Scientist: The target is a phage tail assembly chaperone from Pseudomonas, or possibly one domain of it, and the binder is a 71-residue minibinder.

Target sequence: MYFYSATNRGFYERATHGADMPPDVCEVSADEYGRLMEAPSQGRVIVPDHKGRPMVADAPGLVFEQQCAVERAWRDDMLLKACAVRDRHRDEQELSRPTTLTQERFGELMLYIQKLRDWPQSPGFPIEGQRPVAPAWLAEQP

Starting binder: SIEEIIKELEKELEIAMINHQNVFNEYKYYLHKKGKEADEEKIKNFKETIKNYYKLIKILQKILKILKKLQ

Here is the predicted structure of the unmutated complex.
Amino acid sequence: MYFYSATNRGFYERATHGADMPPDVCEVSADEYGRLMEAPSQGRVIVPDHKGRPMVADAPGLVFEQQCAVERAWRDDMLLKACAVRDRHRDEQELSRPTTLTQERFGELMLYIQKLRDWPQSPGFPIEGQRPVAPAWLAEQP
Amino acid sequence: SIEEIIKELEKELEIAMINHQNVFNEYKYYLHKKGKEADEEKIKNFKETIKNYYKLIKILQKILKILKKLQ
């Protein structure tokens, strides 16, 4: 017989803890414990459900760290590309040449660059669907 | 600041909870693998480690409760 604490997100047993357990423990059969303990070997975690019982879930900490790394790498790549377009525009201005971008499009580019820089601190980070949206015309740039 | 200390202690509490669960599962796996041939000194060390993580969790929870009241 095992015991699970939702508050402490952990298992307890009388052979180790005696009666010294969190006050919120619930009983978990040996069969249920055996099934739940398969989850960590598959990269999944045990979390409490709405009733305080143990259930299997994706590993939010591991998935979260991986998502953060993917989103930082994506942001760095996009920032590199956007800054190359910005640098070209500034070079054209300094050489007094006709610029490839209009003034309005350059402004949109600079706003996008700033949103990229701020991405890791934004409320939507690291959710892919919340990424800064590039101006549609940016994909057309050589 | 008190907010920074609270955030650091919440991180330490999360680590302690993870470590407690990992050692508990490791201990049960050891018993399953060895059965009656399990070394008594290893059993004692596992149980002591598990109990120490639970003590740490209780201490951290108590400290956090106090600090959050001071805000």

What is the site like?

Colleague: It combines the target's strand residues Y2, R9 to Y12 and I46 with nearby loops and helices. From the binder's first helix, F24 sits among target aromatics, while E14 and K28 form salt bridges. From the second, Y54 lies against target Y12 and D20 to P22. Every structure here is computed, and each verdict on binding comes from those models, with nothing measured.

Scientist: The starting design is our running best. After K28→Y/Y54→L/K58→A/Q61→E, is the binder predicted to attach better?

Colleague: No, far less well, and no reliable pose emerges. Binder K28 and K58 pair with target E13 and D20, and neither replacement has the charge to do so. Leucine also offers target Y12 less surface than tyrosine. Any of these losses could matter.

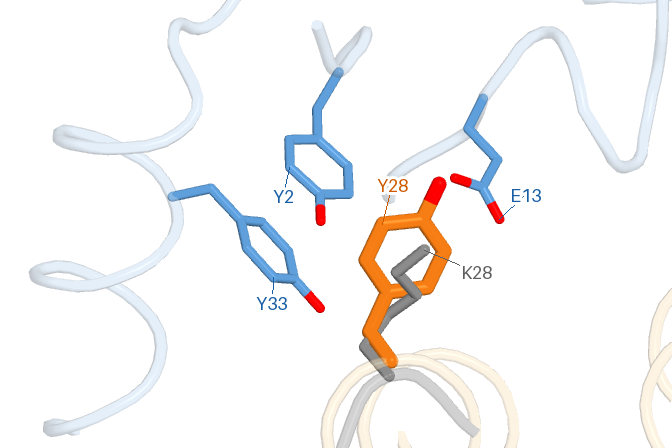
K28→Y overlaid on the earlier pose by target Y2, E13 and Y33, with the old side chain gray, the new one orange and target residues blue. Each close-up shows one of several predicted models, with close polar atoms joined by dashes; some don't hold up in repeat predictions, and the text doesn't count them.

Scientist: Could F24→V/K28→Y/K47→L/Q61→F boost predicted binding?

Colleague: No, it is predicted to reduce binding sharply, leaving the placement uncertain. Binder F24 packs against target Y2, F11, Y12, E13 and Y33, a spread that valine is probably too short to cover. The side chains that hydrogen-bond to the target's A15 backbone and N8, binder K47 and Q61, also become nonpolar.

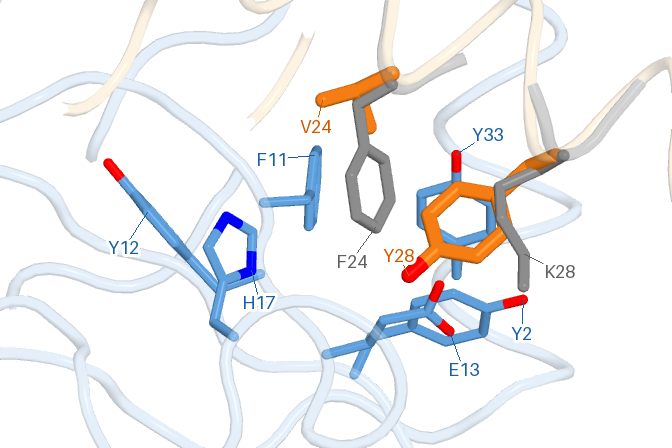
F24→V and K28→Y overlaid on the earlier pose, near target Y2, F11, Y12 and Y33.

Scientist: Is predicted binding lost with E14→K/H20→R/F24→H/K51→R?

Colleague: Yes, it declines steeply, and the model cannot settle on a complex. Lysine at binder 14 would face target R9, turning attraction into repulsion. Arginine replaces the H20 ring that rests on target Y12, and position 24 becomes more polar. The blame cannot be divided among the edits.

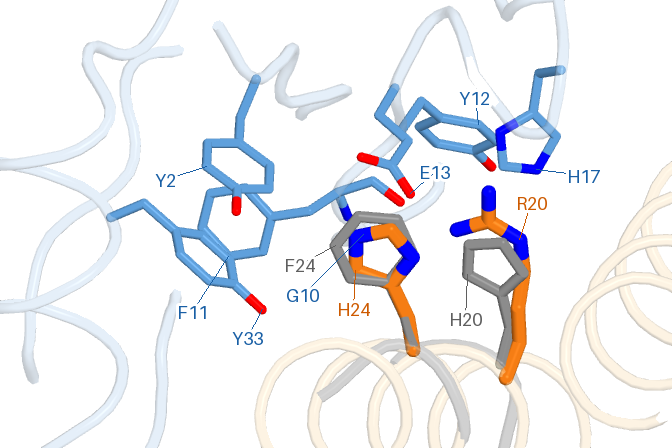
F24→H and H20→R overlaid on the earlier pose, near target F11, Y12 and H17.

Scientist: Is the F24→H/K51→I variant predicted to bind more strongly?

Colleague: No, in the model it appears to bind far more weakly, with no dependable pose. Binder K51 only grazes target T16 and H17, so suspicion falls mainly on position 24. Histidine keeps a ring, but a smaller, more polar one that may suit the aromatic patch poorly.

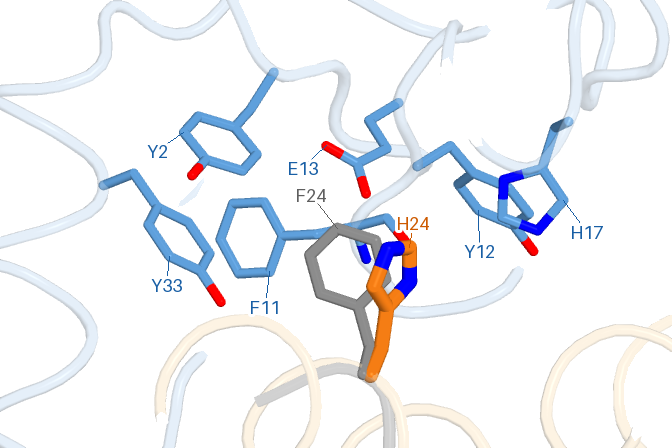
F24→H overlaid on the earlier pose, among target Y2, F11, Y12 and Y33.

Scientist: After H20→F/F24→V, does the modelled binder attach better?

Colleague: No, much less well, and its position is unresolved. Both binder residues normally lean on target Y12. A larger ring at 20 apparently cannot make up for removing the one at 24, and may be a poor fit itself.

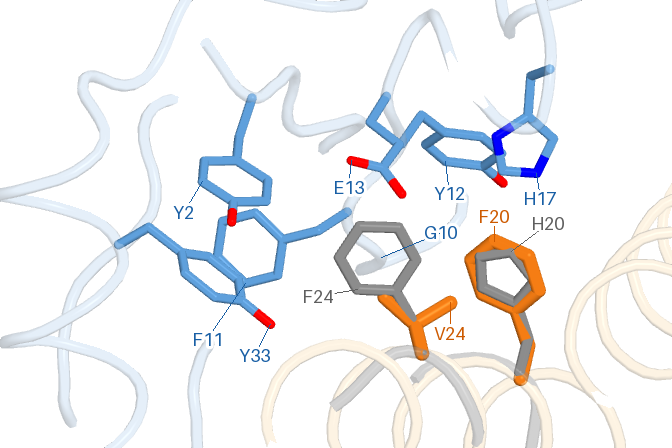
F24→V and H20→F overlaid on the earlier pose, near target F11, Y12 and H17.

Scientist: Could F24→N/K51→N strengthen modelled binding?

Colleague: No, it is expected to weaken binding greatly, and no convincing complex forms. Asparagine at binder 24 would put a small polar amide against target rings, plausibly a poor exchange for phenylalanine. The shorter residue at 51 may contribute too.

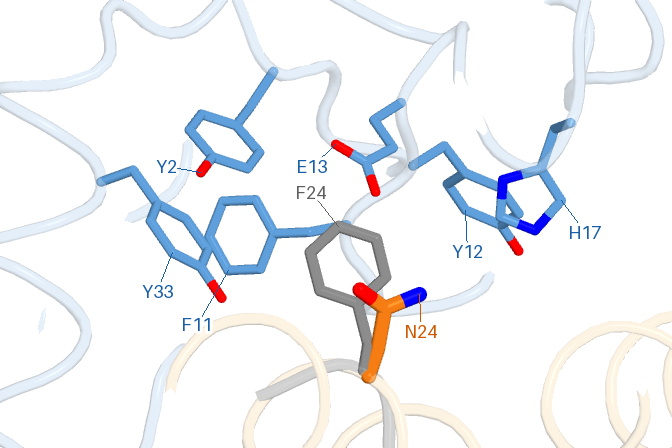
F24→N overlaid on the earlier pose, among target Y2, F11, Y12 and Y33.

Scientist: Is binding expected to be lost with E14→R/K28→L?

Colleague: Yes, it falls a long way, without a trustworthy pose. Arginine at binder 14 would meet the like charge of target R9. Leucine at 28 might still pack on target Y2 and Y33, but it offers E13 no polar partner.

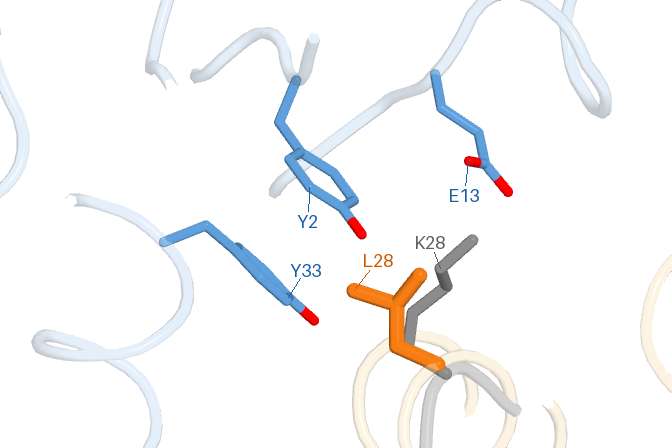
K28→L overlaid on the earlier pose, beside target Y2, E13 and Y33.

Scientist: Is M17→K/F24→T/K51→Y/Y54→F predicted to bind more strongly?

Colleague: No, it appears far weaker and cannot be placed with confidence. Binder M17, which rests on target N8, becomes charged, and position 24 loses its ring. Position 54 loses only a hydroxyl, but in this company its effect is unreadable.

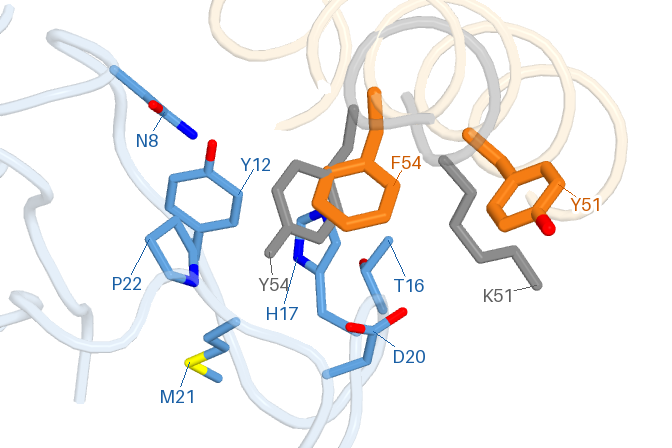
Y54→F and K51→Y overlaid on the earlier pose, near target Y12, T16, H17 and D20.

Scientist: With E14→L/K28→R/Y54→W/I57→T, should the binder attach better?

Colleague: No, it is predicted to attach far less well, in a shifted pose. Binder R28 keeps the salt bridge to target E13. However, L14 cannot pair with target R9, W54 reaches target H17 but leaves M21 and P22, and T57 makes no lasting contact. Binder H20 also slips off target Y12. New contacts with target A69 and R72, outside the original site, apparently do not compensate.

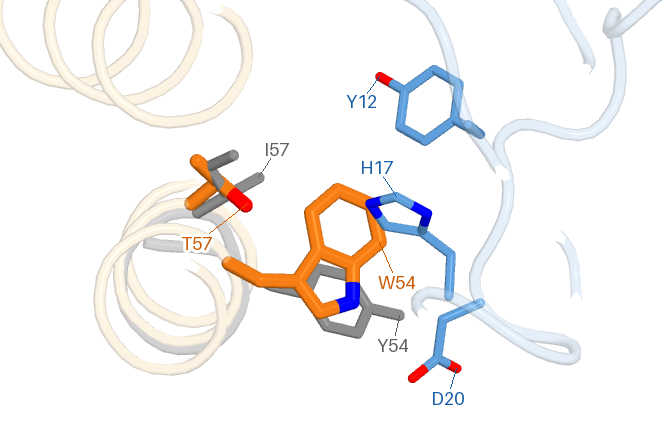
Y54→W and I57→T near target Y12, H17 and D20, with the old binder overlaid on the new pose.

Scientist: Could K47→R/K51→R boost predicted binding?

Colleague: Yes, it likely does, and this becomes the running best. Binder R51 packs on target T16 and hydrogen-bonds to its backbone, where lysine only brushed past. R47 gives up the bond to the target's A15 backbone but packs on A15 and T16. The pose shifts, and binder H20 gains a hydrogen bond to target H17. Arginine's reach and broad hydrogen-bonding tip may suit this helix, though neither edit is tested alone.

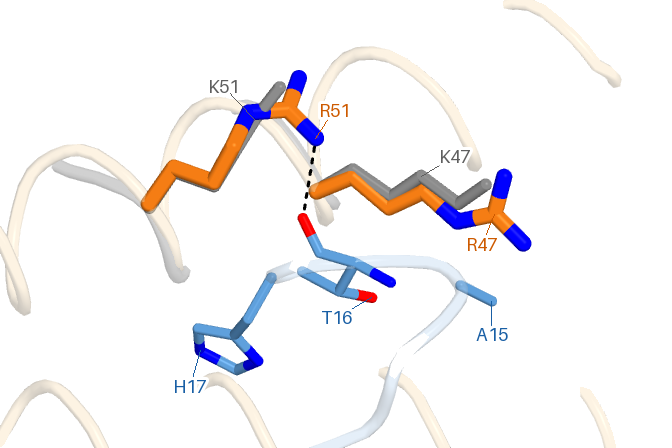
K47→R and K51→R beside target A15, T16 and H17.

Scientist: With both arginines carried forward, is predicted binding lost with E14→R/Q21→Y/I50→Q/Q61→W?

Colleague: Yes, it drops heavily, and no clear pose remains. Binder Q21 and Q61 hydrogen-bond to the target's F11 backbone and N8, and both become bulky rings. Binder I50, packed on target T16 and H17, turns polar, while R14 brings positive charge near target R9. No single cause stands out.

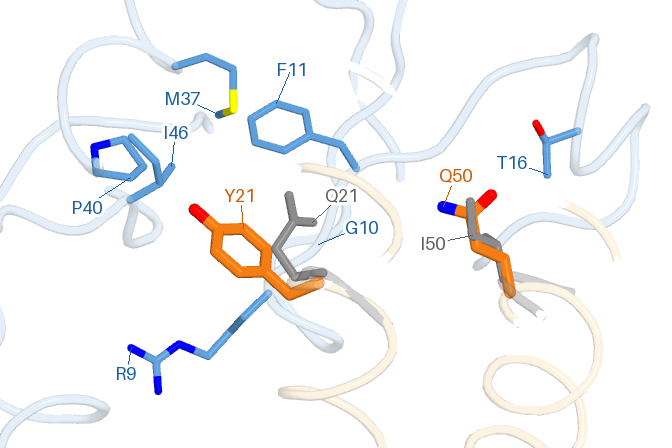
Q21→Y and I50→Q overlaid on the earlier pose, near target F11, T16, M37 and I46.

Scientist: Is the H20→L/Q21→M/K28→R/I57→T variant predicted to bind more strongly?

Colleague: No, it appears much weaker, with an uncertain placement. Leucine at binder 20 cannot keep the hydrogen bond to target H17, nor methionine at 21 the one to the F11 backbone. The other two edits also appear in an earlier poor variant, so they remain suspects.

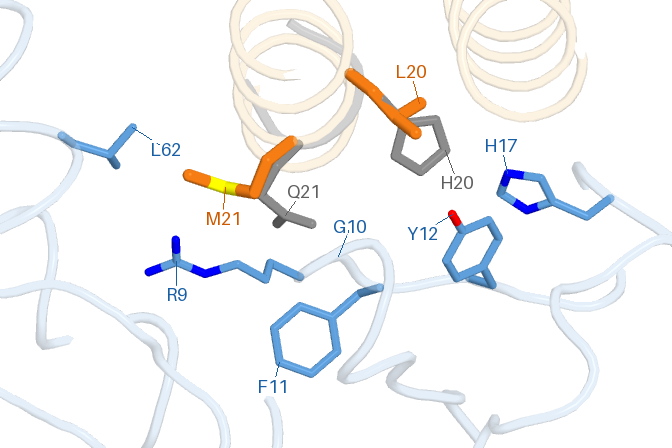
Q21→M and H20→L overlaid on the earlier pose, near target F11, Y12 and H17.

Scientist: After F24→D/R47→I, is the binder expected to attach better?

Colleague: No, far less well, and the model finds no firm pose. Aspartate at binder 24 would put a negative charge among target aromatics and close to E13, which is probably costly. Isoleucine at 47 has less reach toward target A15 and T16.

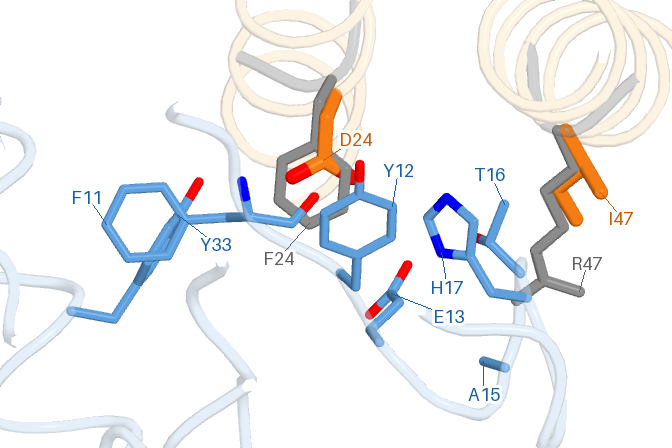
F24→D and R47→I overlaid on the earlier pose, near target F11, Y12, E13 and T16.

Scientist: Could M17→L/Y54→R/K58→E/Q61→E improve computed binding?

Colleague: No, it is predicted to reduce binding severely, with no credible pose. Glutamate at binder 58 would repel target D20, its former salt-bridge partner. Position 54 loses a ring that now spans target Y12, H17 and D20 to P22, and the edits at 17 and 61 alter both binder residues holding target N8.

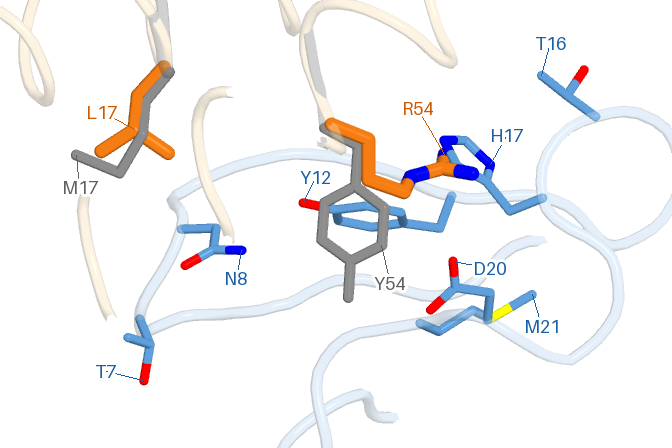
Y54→R and M17→L overlaid on the earlier pose, near target N8, Y12, D20 and M21.

Scientist: Is modelled binding lost with Y27→H/Y54→M?

Colleague: Yes, it declines, though less drastically. Binder position 27 is marginal with either residue. M54 still packs on target Y12, H17 and D20, but loses M21 and P22, including tyrosine's hydrogen bond to the M21 backbone. The pose shifts and binder R47 leaves target A15 and T16, which suggests that tyrosine helps seat the second helix.

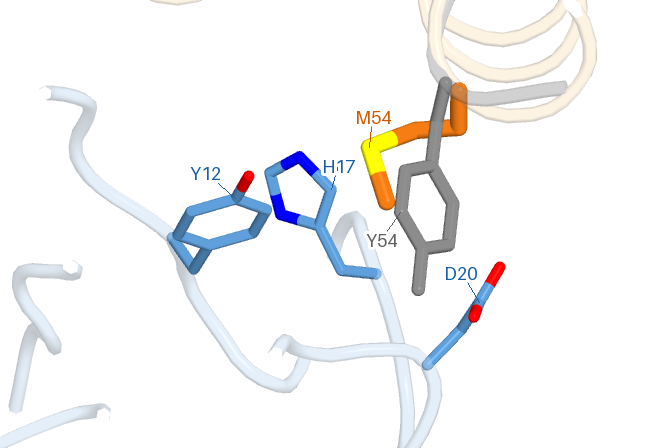
Y54→M beside target Y12, H17 and D20, with the old binder overlaid on the new pose.

Scientist: Is Q21→F/H32→R predicted to bind more strongly?

Colleague: Yes, it appears stronger and becomes the running best. Binder F21 trades a hydrogen bond to the target's F11 backbone for packing on F11, M37 and I46, and binder N25 gains packing on M37. Position 32 has no stable contact before or after, so covering this hydrophobic patch is the likelier explanation. Tyrosine and methionine at 21 fare badly earlier, but alongside other interface edits.

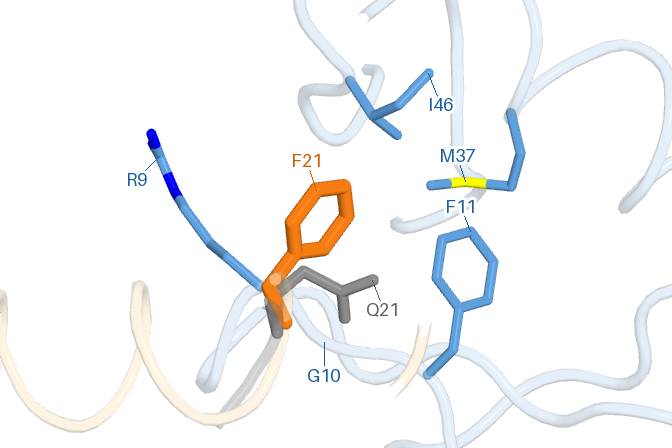
Q21→F beside target F11, M37 and I46.

Scientist: Building on that design, does Y27→F/L31→K attach better in the model?

Colleague: No, it is predicted to attach far less well and has no reliable pose. Binder Y27 only skims target E13 and T16, and L31 has no persistent contact, so the contacts do not explain this result.

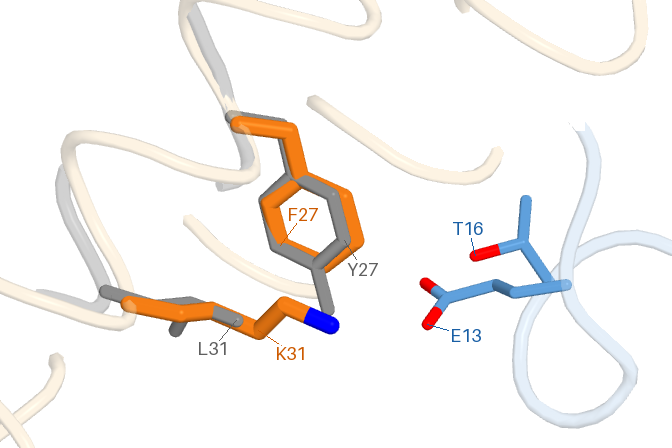
Y27→F and L31→K overlaid on the earlier pose, near target E13 and T16.

Scientist: Could E10→K/N25→H/Y27→F/K28→H boost modelled binding?

Colleague: Yes, it is expected to boost binding, giving a new running best. Binder H25 exchanges a hydrogen bond to target Y33 for one to the M37 backbone, and packs on M37 and P40. H28 replaces the salt bridge to target E13 with a hydrogen bond, keeps Y2 and Y33, and adds M37. Compact polar rings may suit this mixed surface, though the edits share the credit. Elsewhere, binder E14 regains its salt bridge to target R9, and R47 hydrogen-bonds to target T16. Binder K10 makes no steady contact and F27 stays marginal. Since F27 is tolerated here, L31→K looks the likelier problem in the previous step.

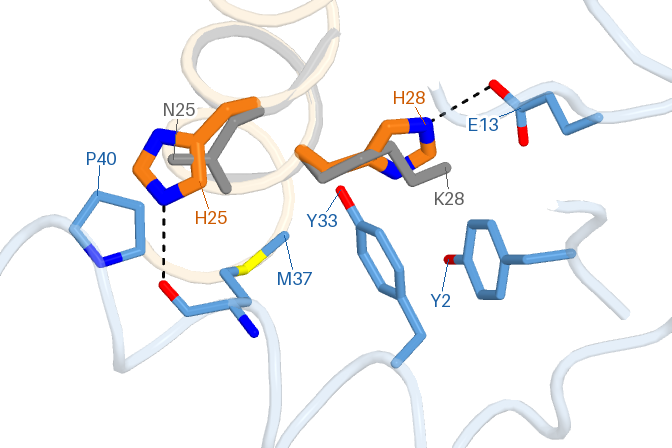
K28→H and N25→H near target Y2, E13, Y33, M37 and P40, with the old binder overlaid on the new pose.

Scientist: Which design is best overall?

Colleague: That last one, which carries E10→K/Q21→F/N25→H/Y27→F/K28→H/H32→R/K47→R/K51→R. Its modelled interface is confident, and it is predicted to bind far better than the start.

Final binder: SIEEIIKELKKELEIAMINHFNVFHEFHYYLRKKGKEADEEKIKNFRETIRNYYKLIKILQKILKILKKLQ

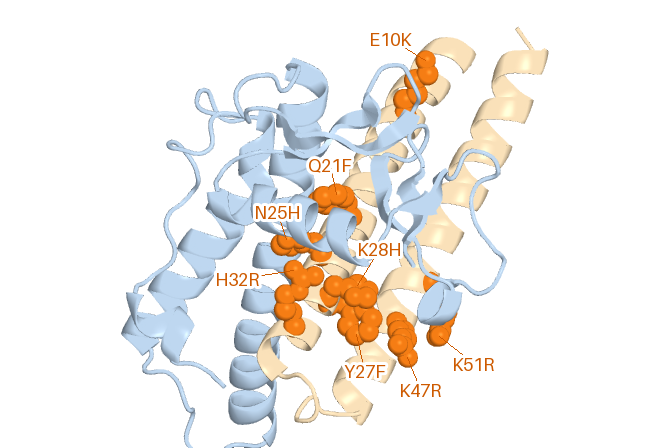
The final complex, with the target pale blue, the binder pale orange and side chains that differ from the start as orange spheres.

Scientist: So what does this target want from a binder?

Colleague: The predictions favor phenylalanine at binder 24, amid target Y2, F11, Y12 and Y33, and another at 21, against F11 and I46. Tyrosine at 54 covers target Y12, H17 and D20 to P22. Histidines at 20, 25 and 28 combine packing with hydrogen bonds, while arginines at 47 and 51 hold target T16, with I50 packed alongside. At the edges, binder E14 and K58 complement target R9 and D20, and M17 and Q61 meet target N8.

The predictions disfavor smaller or polar residues at 24, replacing Y54, positive charge at 14, negative charge at 58 and possibly lysine at 31. Every step combines edits, so these preferences are inferences, and they are best supported at 24 and 54, where many different replacements accompany weaker predicted binding.